Student: The target is a TNase-like domain-containing protein from Alphaproteobacteria, possibly just one domain of it: MPRLDCALPIARTCLTRFLAAGLLAAGLALPVGAAERLDGPYPADVLEVVDGDTLLVRARIWLGTDVTVAVRLRGIDAPEARGRCPAERDLARKATRRLGDLVADGSVHLTAITGDKYGGRVVATVTGSDGRVIADDLLGEGLARPYAGRARAGWCGG

The starting design is an 86-residue minibinder: GKEEALKLKAKMGEFFEKLKKAKNEAAKKGDKEKAILIDQLMVLILFLMVSFKSAMKSGKMTPEEMEKFRKKYEKIKEQLKKVLAQ

Computed backbone of the complex, before any changes:
Amino acid sequence: MPRLDCALPIARTCLTRFLAAGLLAAGLALPVGAAERLDGPYPADVLEVVDGDTLLVRARIWLGTDVTVAVRLRGIDAPEARGRCPAERDLARKATRRLGDLVADGSVHLTAITGDKYGGRVVATVTGSDGRVIADDLLGEGLARPYAGRARAGWCGG
Amino acid sequence: GKEEALKLKAKMGEFFEKLKKAKNEAAKKGDKEKAILIDQLMVLILFLMVSFKSAMKSGKMTPEEMEKFRKKYEKIKEQLKKVLAQ
Repeated sequence: MPRLDCALPIARTCLTRFLAAGLLAAGLALPVGAAERLDGPYPADVLEVVDGDTLLVRARIWLGTDVTVAVRLRGIDAPEARGRCPAERDLARKATRRLGDLVADGSVHLTAITGDKYGGRVVATVTGSDGRVIADDLLGEGLARPYAGRARAGWCGG
Repeated sequence: GKEEALKLKAKMGEFFEKLKKAKNEAAKKGDKEKAILIDQLMVLILFLMVSFKSAMKSGKMTPEEMEKFRKKYEKIKEQLKKVLAQ
């Protein structure tokens, strides 16, 4: 079960303000204590599709140093493979398979990277080799829902 | 075991803050190439810290696994020295 800090939705706005002005103004000092956001793009190899909104990747930033990490796709929530109803479990399989298709060439770029406060993952915007944001494809196909960090709607209709 | 892992976790966090300061210093000097290289090191250490937290949480931190994390950490530290020496 993904758990997100309600403060994550603010990261989008902090990115554009501070990065654009960072070289010009000492008076716009970086917020102390804010979650660190790394803008990218950073190339990565896909090692495993964990589920419909989670990839295991290896960072390819420098050839002599590789680090593996689980990446949650920013802004979406996918059905759980161990969900309580057959409809959720079936959608989870479809979402996982579709994510696998979207990353089939094994290459992605990561942007807007933050740490996952409650787990051992990073949260990032993930772009396929065709330049498309993968979360958008999953949302548009009904295989994931928008997620802003509060309460999750169920997948089982009630 | 657990004390050693917590010490390494703390060292990586301190190093991340050191990288952040070094990036800001390079940016203030207008050295974009150095700032970009340091930003790449920040991503590597962030990923290593997150992966280390995951391994600690799983309860599978053997001495061998711990040494793998330590070696990667030291390699990233070595790369910073190279970046700063240019």

Where do they meet?

Tutor: The binder's second helix lies across target strands bearing Tyr42, Val67, Val69 and Val122, among loops bearing Glu36, Leu38, Ile61, Trp62 and Gly120. Its first and third helices add flanking contacts. The structures and binding effects here are all model predictions, so experiments might show something different.

Student: Each step mutates the template, the best binder so far. With methionine in place of Gln40, does it hold on any differently?

Tutor: Not really; predicted binding is about the same, so the template stays. Gln40 rests on the target's Ile61, whereas methionine meets Trp62. The pose shifts and binder Leu44 leaves target Thr65, suggesting an even trade.

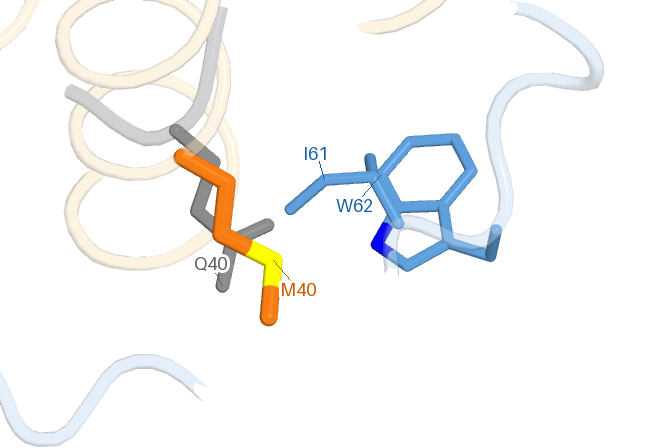
Methionine in place of Gln40 near target Ile61 and Trp62, with the old side chain gray, the new one orange and target residues blue. In every panel, a dashed line is a polar contact in that particular model; only those that persist from model to model count as bonds in the text.

Student: Quick check on glutamate in place of Asp39 and arginine in place of Gln40: gain, loss or wash?

Tutor: A predicted gain, and the new template. Glu39 keeps the hydrogen bond to target Tyr42 and reaches Leu38, despite nearing the target's negative Asp39. Arginine's long side chain spans target Tyr42, Ile61 and Trp62. Binder Leu37 and Leu41 also meet Trp62, and Lys23 forms a salt bridge with target Glu36. Broader coverage may explain it, but neither mutation can be credited alone.

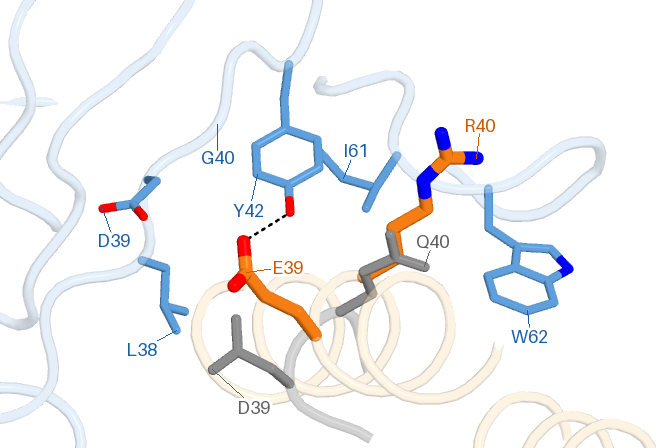
Glutamate in place of Asp39 and arginine in place of Gln40, with target Leu38, Asp39, Tyr42, Ile61 and Trp62.

Student: Is binding worse or better with alanine in place of Val50?

Tutor: Better, the model predicts, so we keep it. Alanine gives up target Val69 and Val122 but stays against Gly120 and Arg121, while binder Leu46 gains target Thr114. Perhaps a smaller side chain lets the helix settle against this loop.

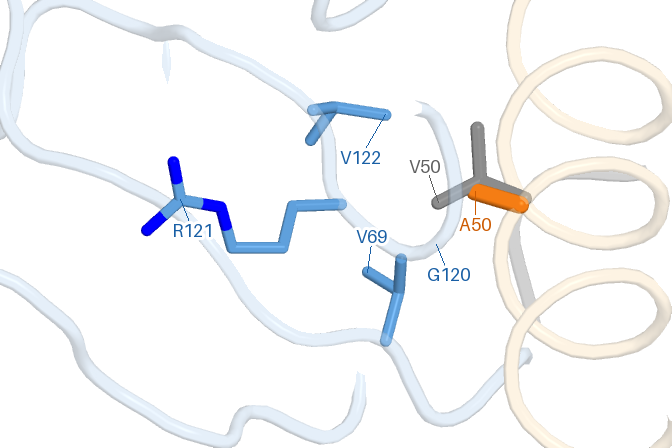
Alanine in place of Val50, with target Val69, Gly120, Arg121 and Val122.

Student: Does isoleucine in place of Val43 change the grip?

Tutor: Yes, the predicted grip weakens, so valine stays. Isoleucine keeps target Leu38, Tyr42 and Ile61 and adds Ile113, but binder Lys20 leaves target Glu36. The extra carbon may crowd an already filled space.

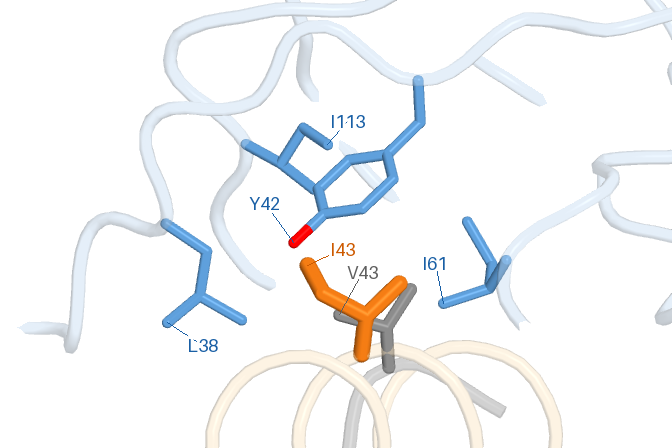
Isoleucine in place of Val43, with target Leu38, Tyr42, Ile61 and Ile113.

Student: Isoleucine in place of Leu44, plus phenylalanine in place of Lys72: gain, loss or wash?

Tutor: A predicted loss; we drop both. Position 44 keeps target Ile61 and Trp62 but trades Thr65 for Leu63. Phenylalanine lies against target Thr65 and Val67, yet cannot make lysine's hydrogen bond to the Asp66 backbone. Either mutation could be responsible.

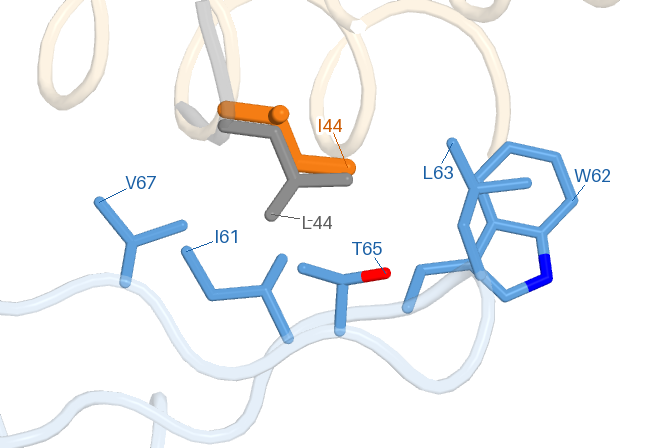
Isoleucine in place of Leu44, with target Ile61, Trp62, Leu63, Thr65 and Val67.

Student: Worse or better with asparagine in place of Lys57?

Tutor: Neither; computed binding is about level, and the template stands. Lysine hydrogen-bonds to the backbone of target Tyr118, while the shorter asparagine finds no lasting partner. That bond apparently contributes little.

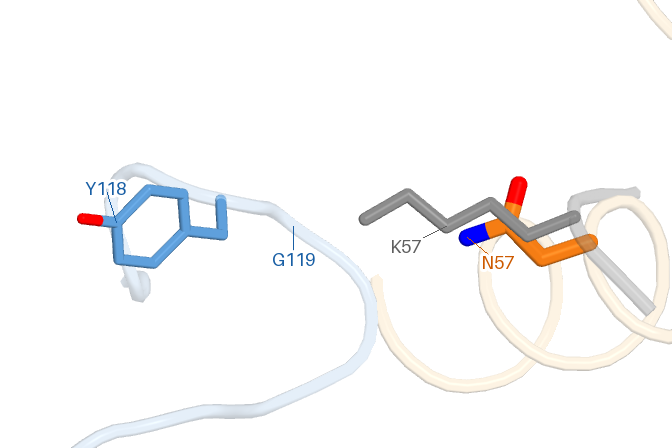
Asparagine in place of Lys57, with target Tyr118 and Gly119.

Student: If we put phenylalanine in place of Leu37 and arginine in place of Gln79, does the hold change?

Tutor: Yes, it is predicted to loosen, so neither is kept. Both positions touch target Trp62 before and after, which explains little. Binder Lys72 does lose its bond to the target's Asp66 backbone, a possible contributor.

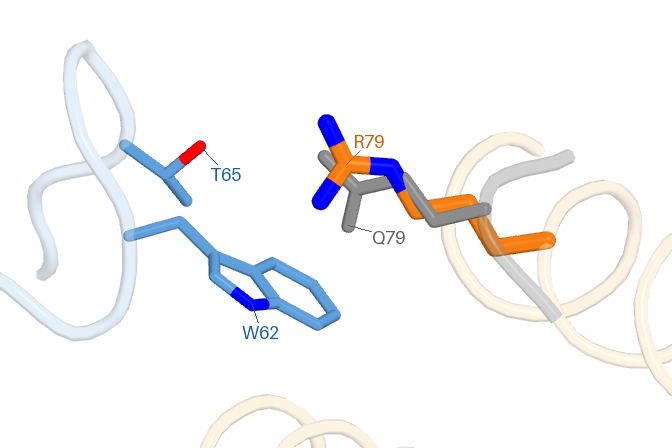
Arginine in place of Gln79, with target Trp62 and Thr65.

Student: Gain, loss or wash for tyrosine in place of Ser54?

Tutor: A predicted wash, leaving the template unchanged. Serine sits against target Gly120, which the bulky ring only grazes. Binder Lys53 gains a bond to the target's Tyr118 backbone while Lys75 loses one to Thr65, so the changes may cancel.

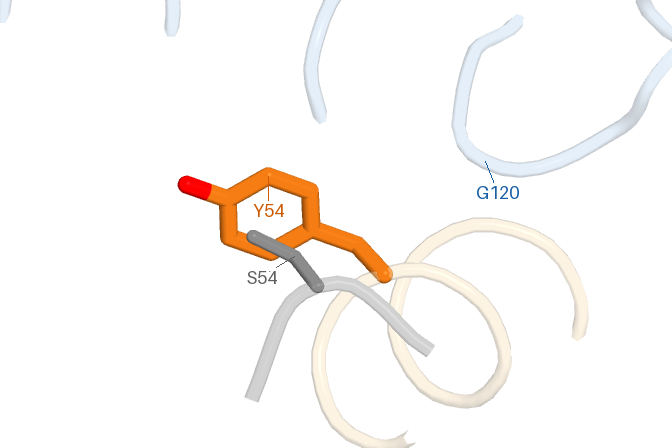
Tyrosine in place of Ser54, with target Gly120.

Student: Is binding worse or better with phenylalanine in place of Leu41 and valine in place of Leu46?

Tutor: Worse in the prediction; both leucines stay. Position 41 still meets target Trp62, but position 46 exchanges Thr114, Gly115 and Val122 for Leu38. Valine may be too short, though this pair cannot establish that.

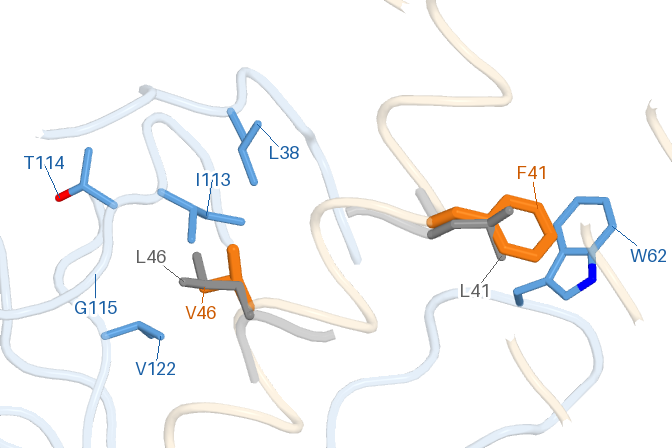
Valine in place of Leu46 and phenylalanine in place of Leu41, with target Leu38, Trp62, Thr114, Gly115 and Val122.

Student: Does serine in place of Leu46, by itself, alter the hold?

Tutor: Yes, the modelled hold is far weaker, so it is discarded. Small, polar serine loses target Thr114 and Gly115 and merely brushes Leu38 and Val122. Like the valine result, this suggests the spot needs leucine's nonpolar reach.

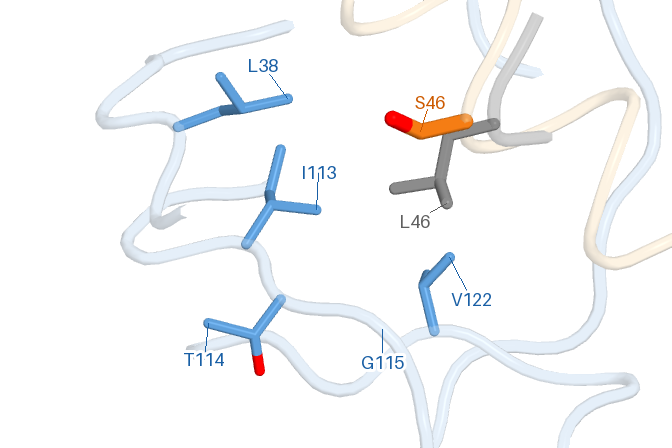
Serine in place of Leu46, with target Leu38, Ile113, Thr114, Gly115 and Val122.

Student: Phenylalanine in place of Arg40: gain, loss or wash?

Tutor: A large predicted loss; arginine stays. It covers target Tyr42, Ile61 and Trp62, whereas the variant cannot be placed reliably, leaving no contacts to interpret. Since glutamine, methionine and arginine are all tolerated, flexibility may matter here.

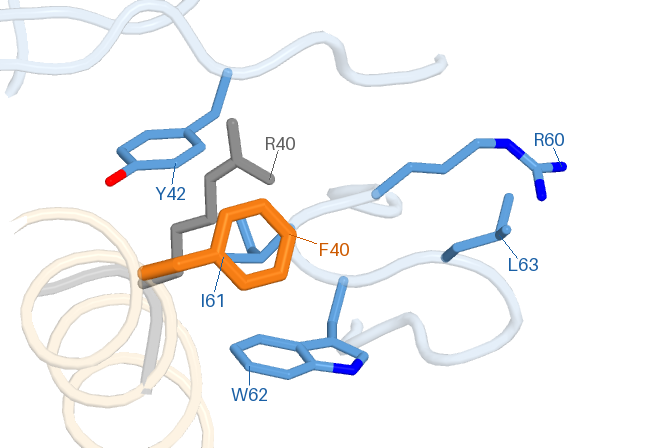
Phenylalanine in place of Arg40, laid onto the template's pose, with target Tyr42, Ile61 and Trp62.

Student: Worse or better with histidine in place of both Phe16 and Phe47, and tryptophan in place of Val83?

Tutor: Far worse, as computed, and none is kept. The pose shifts, position 16 nearly loses target Glu36, and position 83 leaves Trp62. Phe47 covers target Ala59, Val67, Val69, Leu110, Ile113 and Val122; histidine retains only Val67. A polar ring probably suits that greasy patch poorly, though the other mutations may contribute.

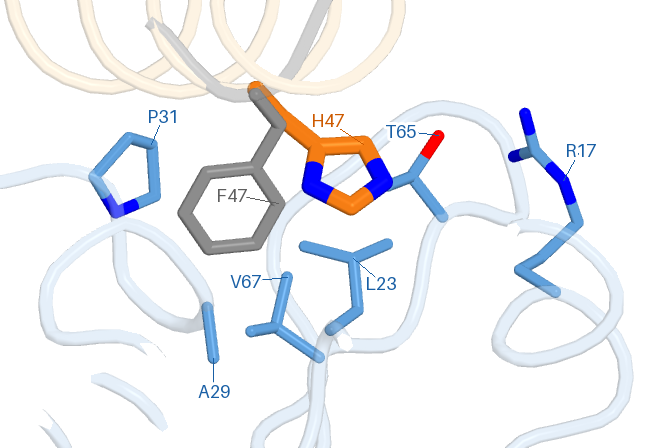
Histidine in place of Phe47, with the old binder laid onto the new pose and target residues including Thr65 and Val67.

Student: Does the grip change with arginine in place of Lys23, leucine in place of Phe47 and glutamate in place of Lys53?

Tutor: Yes, it is predicted to tighten, making this the template. Arg23 preserves the salt bridge to target Glu36. Leu47 keeps target Val67, Val69 and Val122 and adds Ile61, while giving up Ala59, Leu110 and Ile113. Position 53 now touches target Gly120 as well as Gly119. The nonpolar patch evidently needs no aromatic ring, but the credit cannot be divided.

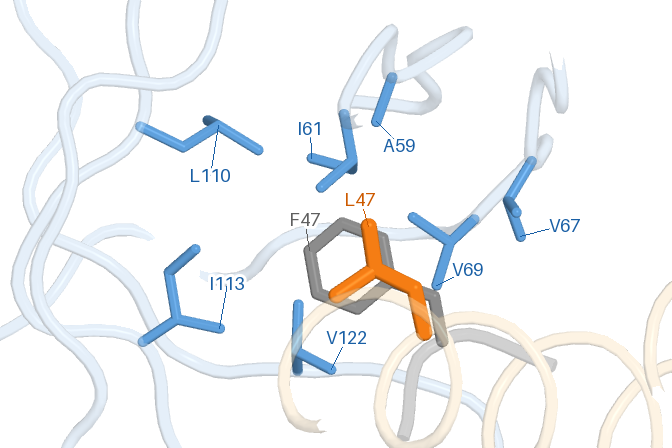
Leucine in place of Phe47, with target Ala59, Ile61, Val67, Val69, Leu110, Ile113 and Val122.

Student: Gain, loss or wash for phenylalanine in place of Met42 and arginine in place of Lys72?

Tutor: A large predicted loss, so the template remains. Methionine lies on target Glu36 and Leu38; phenylalanine only skims Glu36. Arginine keeps the bond to the target's Asp66 backbone but leaves Thr65, and the pose shifts. The rigid ring may fit badly, though its effect is not isolated.

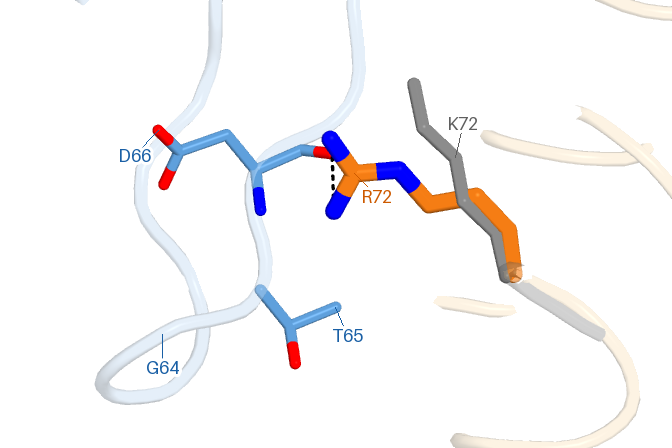
Arginine in place of Lys72, with the old binder laid onto the new pose and target Gly64, Thr65 and Asp66.

Student: Worse or better with threonine in place of Arg23 and tyrosine in place of Lys72?

Tutor: Predicted binding is far worse, and we keep neither. Short, neutral threonine loses the salt bridge to target Glu36, which binder Phe16 and Met42 also leave. Tyrosine keeps target Thr65 but not the Asp66 bond. Losing polar anchors on both flanks may be the cause.

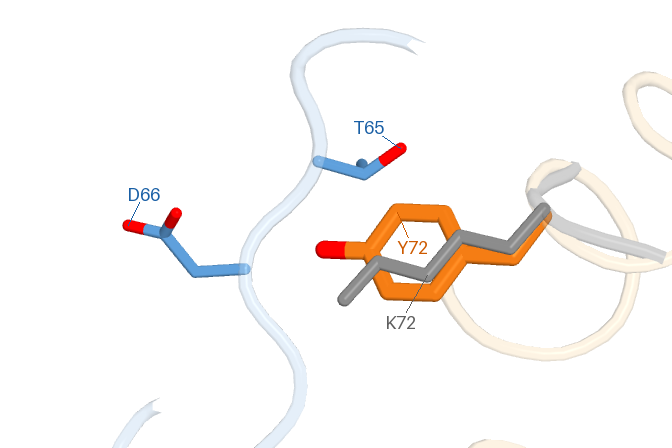
Tyrosine in place of Lys72, with the old binder laid onto the new pose and target Thr65 and Asp66.

Student: Which design comes out best?

Tutor: The one carrying Arg23, Glu39, Arg40, Leu47, Ala50 and Glu53. Its interface is confidently modelled, and its predicted binding is far better than the start's. Its sequence is: GKEEALKLKAKMGEFFEKLKKARNEAAKKGDKEKAILIERLMVLILLLMASFESAMKSGKMTPEEMEKFRKKYEKIKEQLKKVLAQ

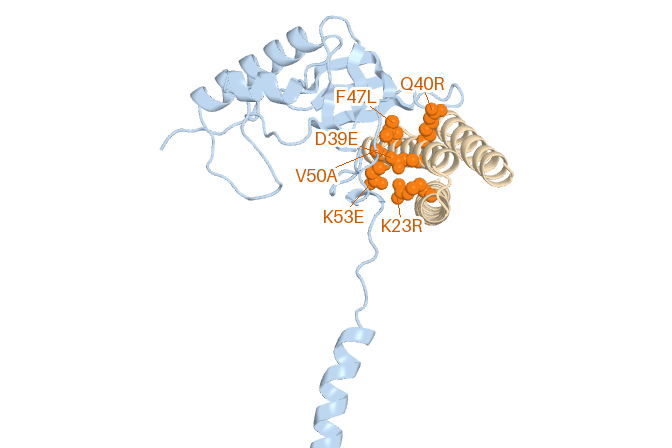
The final complex, with the target pale blue, the binder pale orange and side chains that differ from the start as orange spheres.

Student: So what does this target want from a binder?

Tutor: The predictions favor a nonpolar helix face of carefully matched sizes: Val43 against target Leu38 and Tyr42, Leu44 against Ile61 and Trp62, Leu46 by Ile113 and Thr114, Leu47 on Val67, Val69 and Val122, and small Ala50 by Arg121. They favor long, flexible side chains at binder positions 40 and 42, a positive charge at 23 facing target Glu36, and Lys72 reaching the target's Asp66 backbone, although the evidence for 23, 42, 44, 47 and 72 comes from combined mutations. Binder positions 54 and 57 look tolerant. The predictions argue against phenylalanine at 40, extra bulk at 43, a small polar residue at 46 and, less certainly, a polar ring at 47.